# Mutating a nanobody against an IrrE N-terminal-like domain

The surface this nanobody covered combined a loop rich in hydrophobic side chains, an accessible strand edge and a neighbouring helix bearing acidic residues and histidines. It belonged to an IrrE N-terminal-like domain-containing protein from Enterobacterales. All structures here were predicted, and the effects on binding were computed from them rather than measured.

Target sequence: MAKTKWPRPPKYSVPLFNCAEIVLLREKEEAIEYLDRLGLSFDLNGFNGFAYSHHREGKAPIMIIAVFVHEPQILAHEACHIAFDICNHVGVPTPNDGMNETFCYLVQQIVSAFLPHIRQE

Starting nanobody: QVQLQESGGGLVQAGGSLRLSCAASGTLYYILEMGWYRQAPGKERELVAGITSDGSTKYADSVKGRFTISRDNAKNTVYLQMNSLKPEDTAVYYCAVLSADGRPSARLSLYWGQGTQVTVSS

Computed backbone of the complex, before any changes:
Amino acid sequence: MAKTKWPRPPKYSVPLFNCAEIVLLREKEEAIEYLDRLGLSFDLNGFNGFAYSHHREGKAPIMIIAVFVHEPQILAHEACHIAFDICNHVGVPTPNDGMNETFCYLVQQIVSAFLPHIRQE
Amino acid sequence: QVQLQESGGGLVQAGGSLRLSCAASGTLYYILEMGWYRQAPGKERELVAGITSDGSTKYADSVKGRFTISRDNAKNTVYLQMNSLKPEDTAVYYCAVLSADGRPSARLSLYWGQGTQVTVSS
Repeated sequence: MAKTKWPRPPKYSVPLFNCAEIVLLREKEEAIEYLDRLGLSFDLNGFNGFAYSHHREGKAPIMIIAVFVHEPQILAHEACHIAFDICNHVGVPTPNDGMNETFCYLVQQIVSAFLPHIRQE
Repeated sequence: QVQLQESGGGLVQAGGSLRLSCAASGTLYYILEMGWYRQAPGKERELVAGITSDGSTKYADSVKGRFTISRDNAKNTVYLQMNSLKPEDTAVYYCAVLSADGRPSARLSLYWGQGTQVTVSS
């Protein structure tokens, strides 16, 4: 059976740290196909979005944001998960009262990169 | 954190059987799926079998009819009964647990066991 060929998903390289590639997946079947190419099989039934950081031995991680509905607030939610994962990966402390600008900037950049590309419907 | 303890691998003659088990412990949120992957030398890791929390199963075509996955939700343990083993089934078998911290939006976490060797001699 031939594989479904999806358009290339939007990508964003993390410029401050150059440490990971972030990918937006907009359809469940698209996400299943993408994960299959990574050797993974996830049951996505019941989800409107998710965040998943895929770590590979000796390679930069692939960070996945999935938003399957036209709800920008889900993008913001998943961007927060990815921003925490980025901070954790590069050793930036988790946000607190006095030192949170790196986290806030990461969330802003991820949302700005992907907001034009989430589903319109 | 989450720990996966695998057991049941080993050496077996073609046509024989093995039963793998994997117990998950630690801070477990929602377990969406438990399953088994395998990786033979020089090959990519592939799904063997998966089972969701409600009991739905999936199998790789190469093992359908020979392998049966089951789980004990009370013990957070997944089992793989492997019958009619073939030399092609030789691989390191990895337990995998997919968890989510919520619904309908979540951070997904995929946990892996250390792997257990299964060797099927002809």

Numbering runs sequentially along each chain and follows no antibody scheme. In the starting model, the binder's CDR3 paired its backbone with target N48 and A51, laid side chains against target F42, F47, F50 and Y52, and reached the helix at H81 and D85. CDR1, CDR2 and a framework tyrosine met the target loop. Every mutation below was in the binder, and each variant was compared with the incumbent, the best design up to that point.

## S105→D

Adopting S105→D was predicted to leave the target held far more weakly. The binder's serine had only grazed target G49, I74, H77 and E78, yet with aspartate no reliable complex could be modelled. A negative charge close to target E78 and the hydrophobic I74 probably brought repulsion and a cost for shedding water. The starting design remained the incumbent.

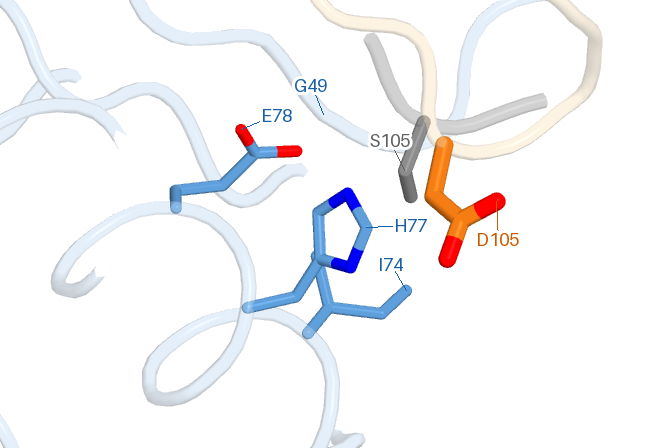
S105→D near target G49, I74, H77 and E78, with the old side chain in gray, the new one in orange and target residues in blue. Dashes in these pictures mark polar contacts in a single prediction; the description keeps to bonds found in a majority of the models.

## R103→S and A106→F

Introduced together, R103→S and A106→F were a large setback for predicted binding. Binder R103 had lain against target F47 and hydrogen-bonded to the backbone of N45. Binder A106 had also touched F47, while pairing its backbone with target A51.

The variant had no convincing placement and was dropped. Serine may have been too short to cover F47, or phenylalanine too bulky for a position so close to the strand.

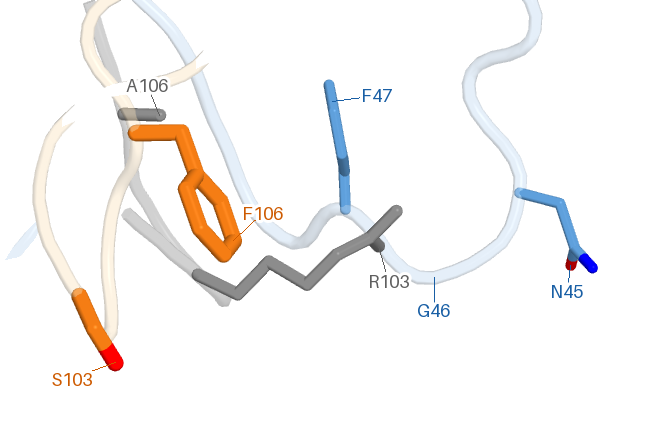
R103→S and A106→F with target N45, G46 and F47.

## L98→F, P104→S and S105→N

With L98→F, P104→S and S105→N applied, predicted binding was roughly maintained. Binder F98 kept the contact with target F42 and added Y52. Binder S104 lost proline's packing against target N48 but made backbone hydrogen bonds to N48 and G49. Binder N105 settled against target I74 and H77, bonding to the latter through its own backbone.

Elsewhere, binder L108 reached target Y52, binder Y37 switched its hydrogen bond from target S41 to G39, and binder E33 and R103 lost their bonds to the target backbone. Gains and losses apparently cancelled, and the incumbent stayed.

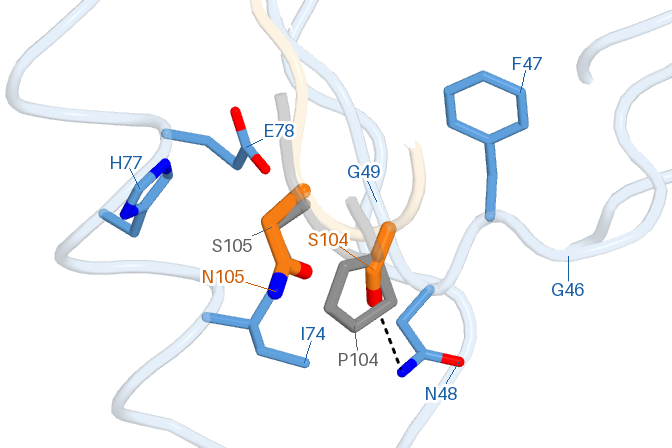
P104→S and S105→N with target G46 to G49, I74, H77 and E78.

## T52→S, L108→N and L110→A

The combination of T52→S, L108→N and L110→A seemed to hurt badly in the prediction. Binder T52 had rested on target D43, binder L108 on target F42, F47 and F50, and binder L110 on target F42 and Y52.

No dependable pose emerged, and nothing was kept. Each mutation removed hydrophobic surface, and asparagine put a polar amide among aromatic rings. Loss of that nonpolar cover was the likely cause, although no single mutation could be blamed.

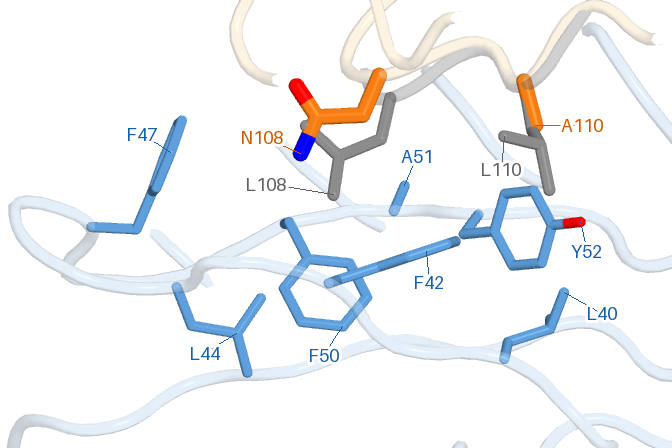
L108→N and L110→A, overlaid on the earlier design's pose, with target L40, F42, L44, F47, F50 and Y52.

## E33→L and S105→T

With E33→L and S105→T, the binder was predicted to hold the target more firmly. Binder position 33 exchanged a hydrogen bond to the backbone of target D43 for hydrophobic contact with L40. Binder T105 leaned on target I74, which serine had hardly reached.

Binder L32 also gained target F42, binder K58 formed a salt bridge with target D36, and the backbone of binder P104 bonded to target G49. Binder Y37 lost its bond to target S41, and binder L110 left F42. Both mutations plausibly helped by setting nonpolar groups against nonpolar neighbours, though their shares were unknown. This variant became the incumbent.

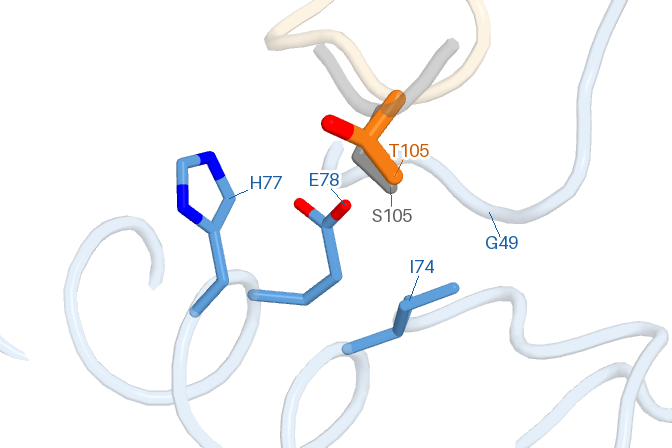
S105→T with target G49, I74, H77 and E78.

## L33→W, L98→F and P104→M

Adopting L33→W, L98→F and P104→M was expected to loosen the hold on the target. Binder W33 abandoned target L40 for S41, touching it and hydrogen-bonding to its backbone. Binder F98 spread over target L40, F42 and Y52, and binder L110 also reached L40. Binder M104 kept the backbone bonds but lost proline's packing against target N48.

The added contacts evidently did not compensate. Phenylalanine at 98 and the loss of proline had both appeared in a neutral variant, so suspicion fell on tryptophan or methionine in particular, without proof. The incumbent stayed.

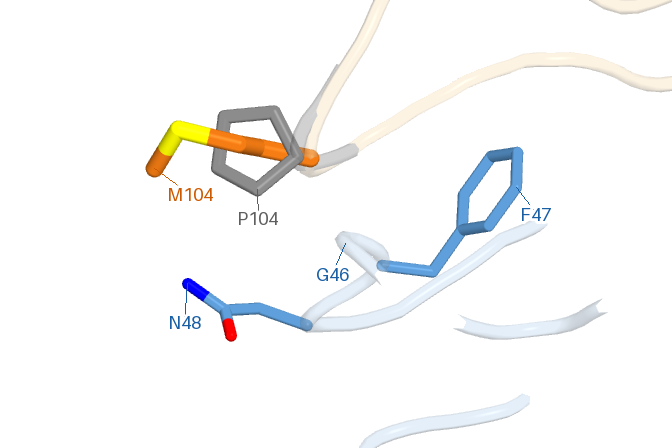
P104→M with target G46, F47 and N48.

## L33→T, T105→N and A106→V

Introduced into the incumbent, L33→T, T105→N and A106→V were a severe setback for computed binding, and were discarded. No credible complex remained. Binder L33 had covered target L40 and binder T105 had touched target I74, while binder A106 had sat against target F47 with its backbone bonded to G49 and A51.

Asparagine at 105 had been tolerated earlier. Likelier explanations were that branched valine crowded the strand pairing, or that threonine at 33 gave up useful hydrophobic contact.

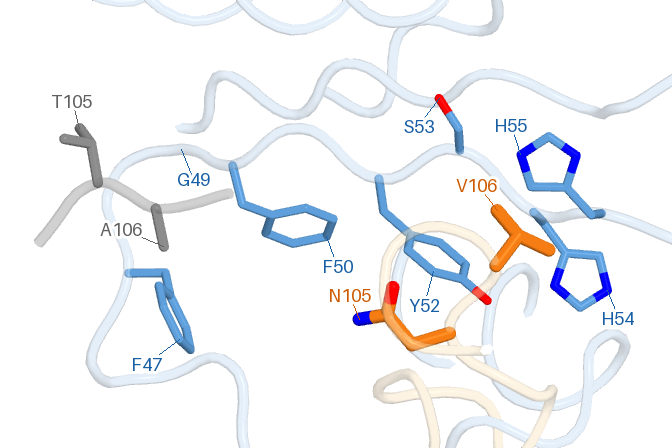
T105→N and A106→V, overlaid on the earlier design's pose, with target F47, G49, F50 and Y52 to H55.

## R107→Y

With R107→Y applied, binding was presumably maintained, going by the model. The binder's arginine had lain along target H81 and formed a salt bridge with D85. Tyrosine contacted target A51, H81 and D85, and hydrogen-bonded to D85.

A positive charge therefore appeared dispensable, provided the side chain could both cover the histidine and donate a hydrogen bond to the aspartate. With no clear gain, arginine was retained.

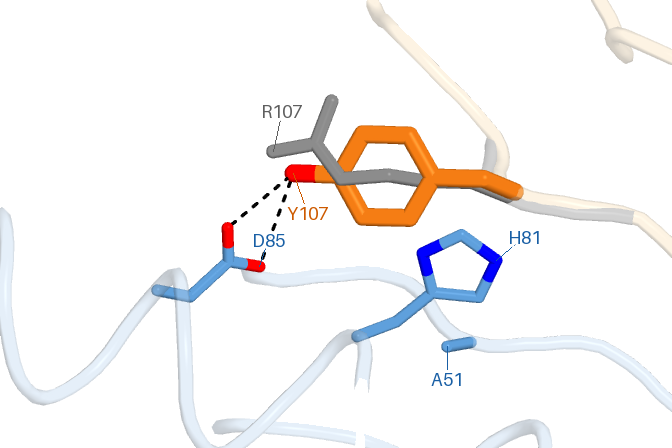
R107→Y with target A51, H81 and D85.

## G102→M, P104→W and R107→T

The G102→M, P104→W and R107→T changes seemed to do great harm to modelled binding, leaving no trustworthy pose. Binder G102 had only brushed target F47, binder P104 had bonded to the backbone of target N48 and G49, and binder R107 had spanned target H81 and D85.

Replacing glycine and proline with large residues could have reshaped CDR3, and threonine was probably too short to reach D85. These effects could not be separated, and the incumbent stood.

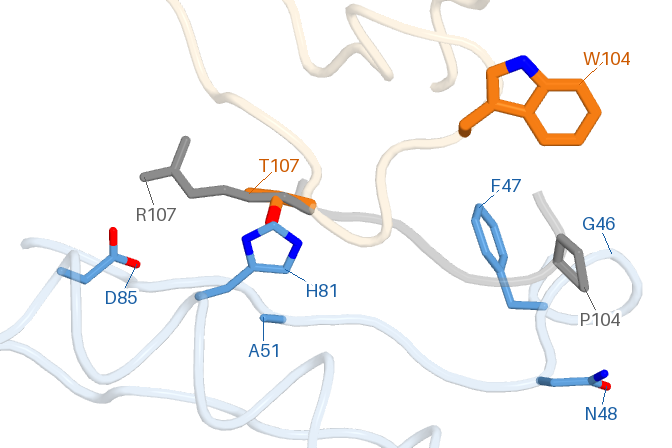
P104→W and R107→T, overlaid on the earlier design's pose, with target F47, N48, A51, H81 and D85.

## S99→D

With S99→D, the binder held the target more firmly in the prediction. Neither serine nor aspartate made lasting contact with the target. Elsewhere, binder T52 gained target F42 and binder L110 gained target L40, while binder D54 came close to the like-charged target D43.

The contacts did not directly explain the gain, although aspartate may have influenced the shape of CDR3. The mutation was carried forward in the new incumbent.

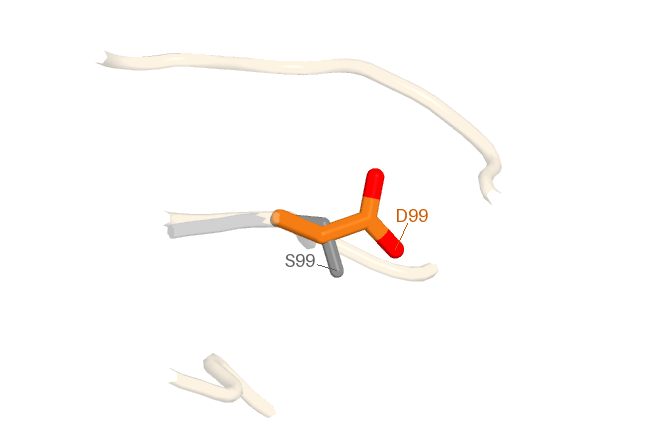
S99→D, with no target residue close enough to be drawn.

## R107→K and L110→P

Adopting R107→K and L110→P was predicted to weaken the grip drastically, and the pair was not kept. The binder could no longer be placed with any certainty. Its R107 had engaged target H81 and D85, and its L110 had covered target L40 and Y52.

Lysine preserved the charge but lacked the flat group shared by arginine and tyrosine. Proline removed leucine's reach and constrained the backbone, which made it a strong suspect, but neither mutation was tested alone.

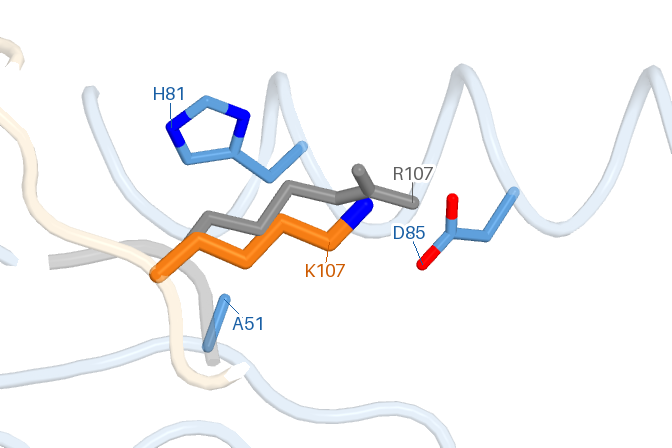
R107→K, overlaid on the earlier design's pose, with target A51, H81 and D85.

## T105→N, A106→F and L108→W

Introduced together, T105→N, A106→F and L108→W were a major setback for predicted binding. Binder T105 had touched target I74, binder A106 had sat against target F47, and binder L108 had nestled among target F42, F50 and Y52.

The variant yielded no reliable pose and was dropped. Two large rings probably overcrowded the segment pairing with target A51. Every enlargement of A106 had now fared badly, though always alongside other mutations.

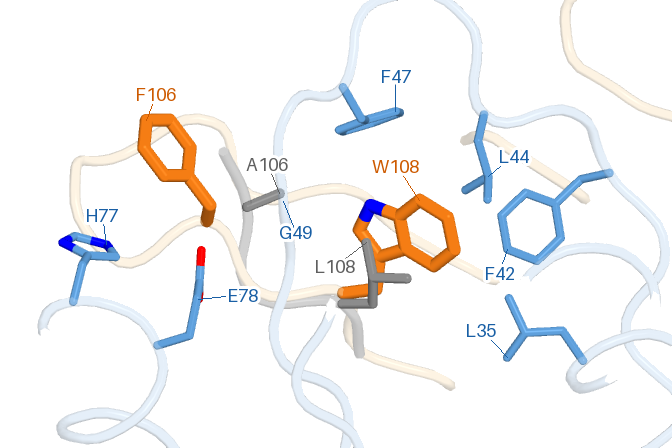
A106→F and L108→W, overlaid on the earlier design's pose, with target L35, F42, L44, F47, G49, H77 and E78.

## L32→K and L110→I

With L32→K and L110→I applied, modelled binding was sharply reduced, and no convincing complex formed. Binder L32 had bridged target F42 and F47, so lysine would have brought a charge onto a hydrophobic patch.

Isoleucine looked like the milder change, but its different branching may have disturbed the fit of binder position 110 against target L40 and Y52. The incumbent kept both leucines.

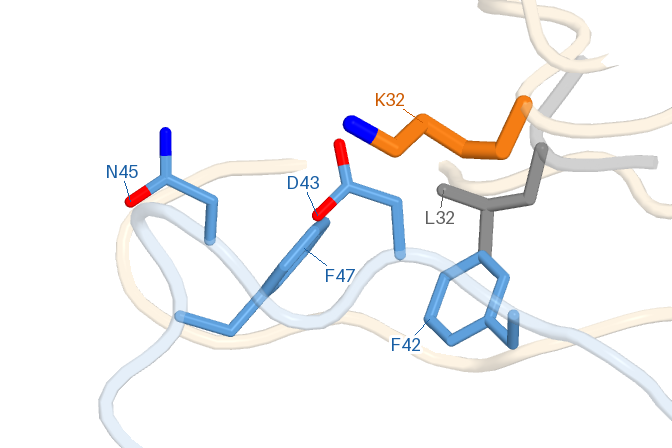
L32→K with target F42, D43, N45 and F47.

## K58→N, L108→F and S109→T

The combination of K58→N, L108→F and S109→T seemed to help predicted binding. Binder F108 kept leucine's contacts with target F42, F50 and Y52, added L44 and F47, and preserved the backbone bond to A51. Binder N58 still hydrogen-bonded to target S41 but gave up the salt bridge with D36. Binder position 109 made no persistent contact before or after.

Binder D54 no longer sat near target D43, and binder P104 lost its bond to target G49. Fuller packing of the aromatic cluster by phenylalanine was the most plausible benefit, though it was not isolated. All three mutations entered the new incumbent.

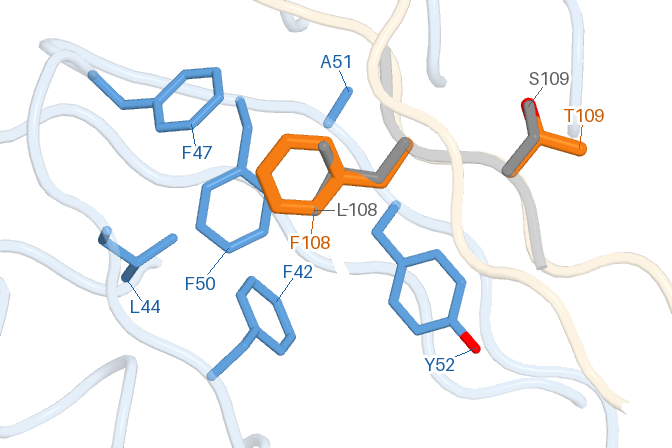
L108→F and S109→T with target F42, L44, F47, F50, A51 and Y52.

## L98→P

With L98→P, the binder was predicted to hold the target far less firmly, and no dependable pose was found. Binder L98 had rested against target F42, a contact that phenylalanine had preserved. Proline probably fell short of that ring and, lacking a backbone NH, may have distorted the base of CDR3. Leucine stayed.

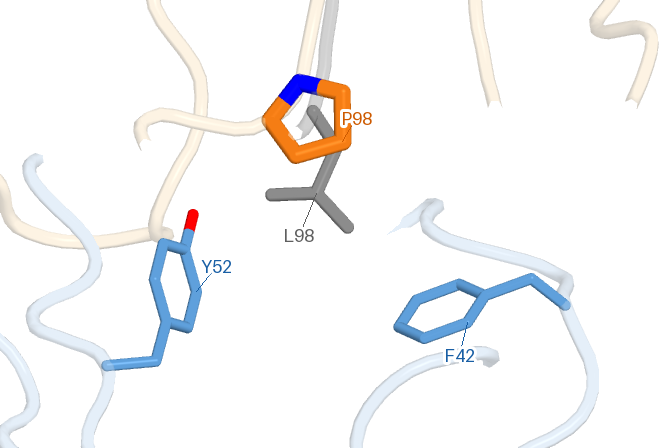
L98→P, overlaid on the earlier design's pose, with target F42 and Y52.

## The best design

The best design carried E33→L, K58→N, S99→D, S105→T, L108→F and S109→T. Its interface was modelled with confidence, and its predicted binding was far better than at the start.

Final sequence: QVQLQESGGGLVQAGGSLRLSCAASGTLYYILLMGWYRQAPGKERELVAGITSDGSTNYADSVKGRFTISRDNAKNTVYLQMNSLKPEDTAVYYCAVLDADGRPTARFTLYWGQGTQVTVSS

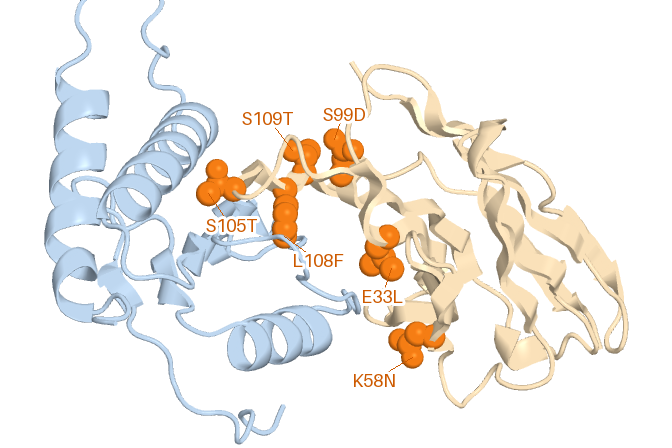
The whole final complex, with the target in pale blue, the binder in pale orange and side chains that differ from the start as orange spheres.

## What the predictions favored on this target

The predictions favored hydrophobic cover over target L40, F42, L44, F47, F50 and Y52. Binder F108 sat at the centre, supported by leucines at 32, 33, 98 and 110, with A100 and R103 against target F47. Variants with asparagine or tryptophan at 108, lysine at 32 or any tested replacement at 110 fared badly, though each carried other mutations.

Along the target's strand edge, the models favored backbone pairing through binder P104, A106 and F108, with position 106 kept small. At the helix, they favored a neutral residue such as threonine at binder 105, beside target I74, and arginine or tyrosine at binder 107 to cover target H81 and bond to D85. Aspartate at binder 99 helped without any steady target contact.

The clearest things to avoid, each predicted to be very damaging on its own, were aspartate at binder 105, near target E78, and proline at binder 98.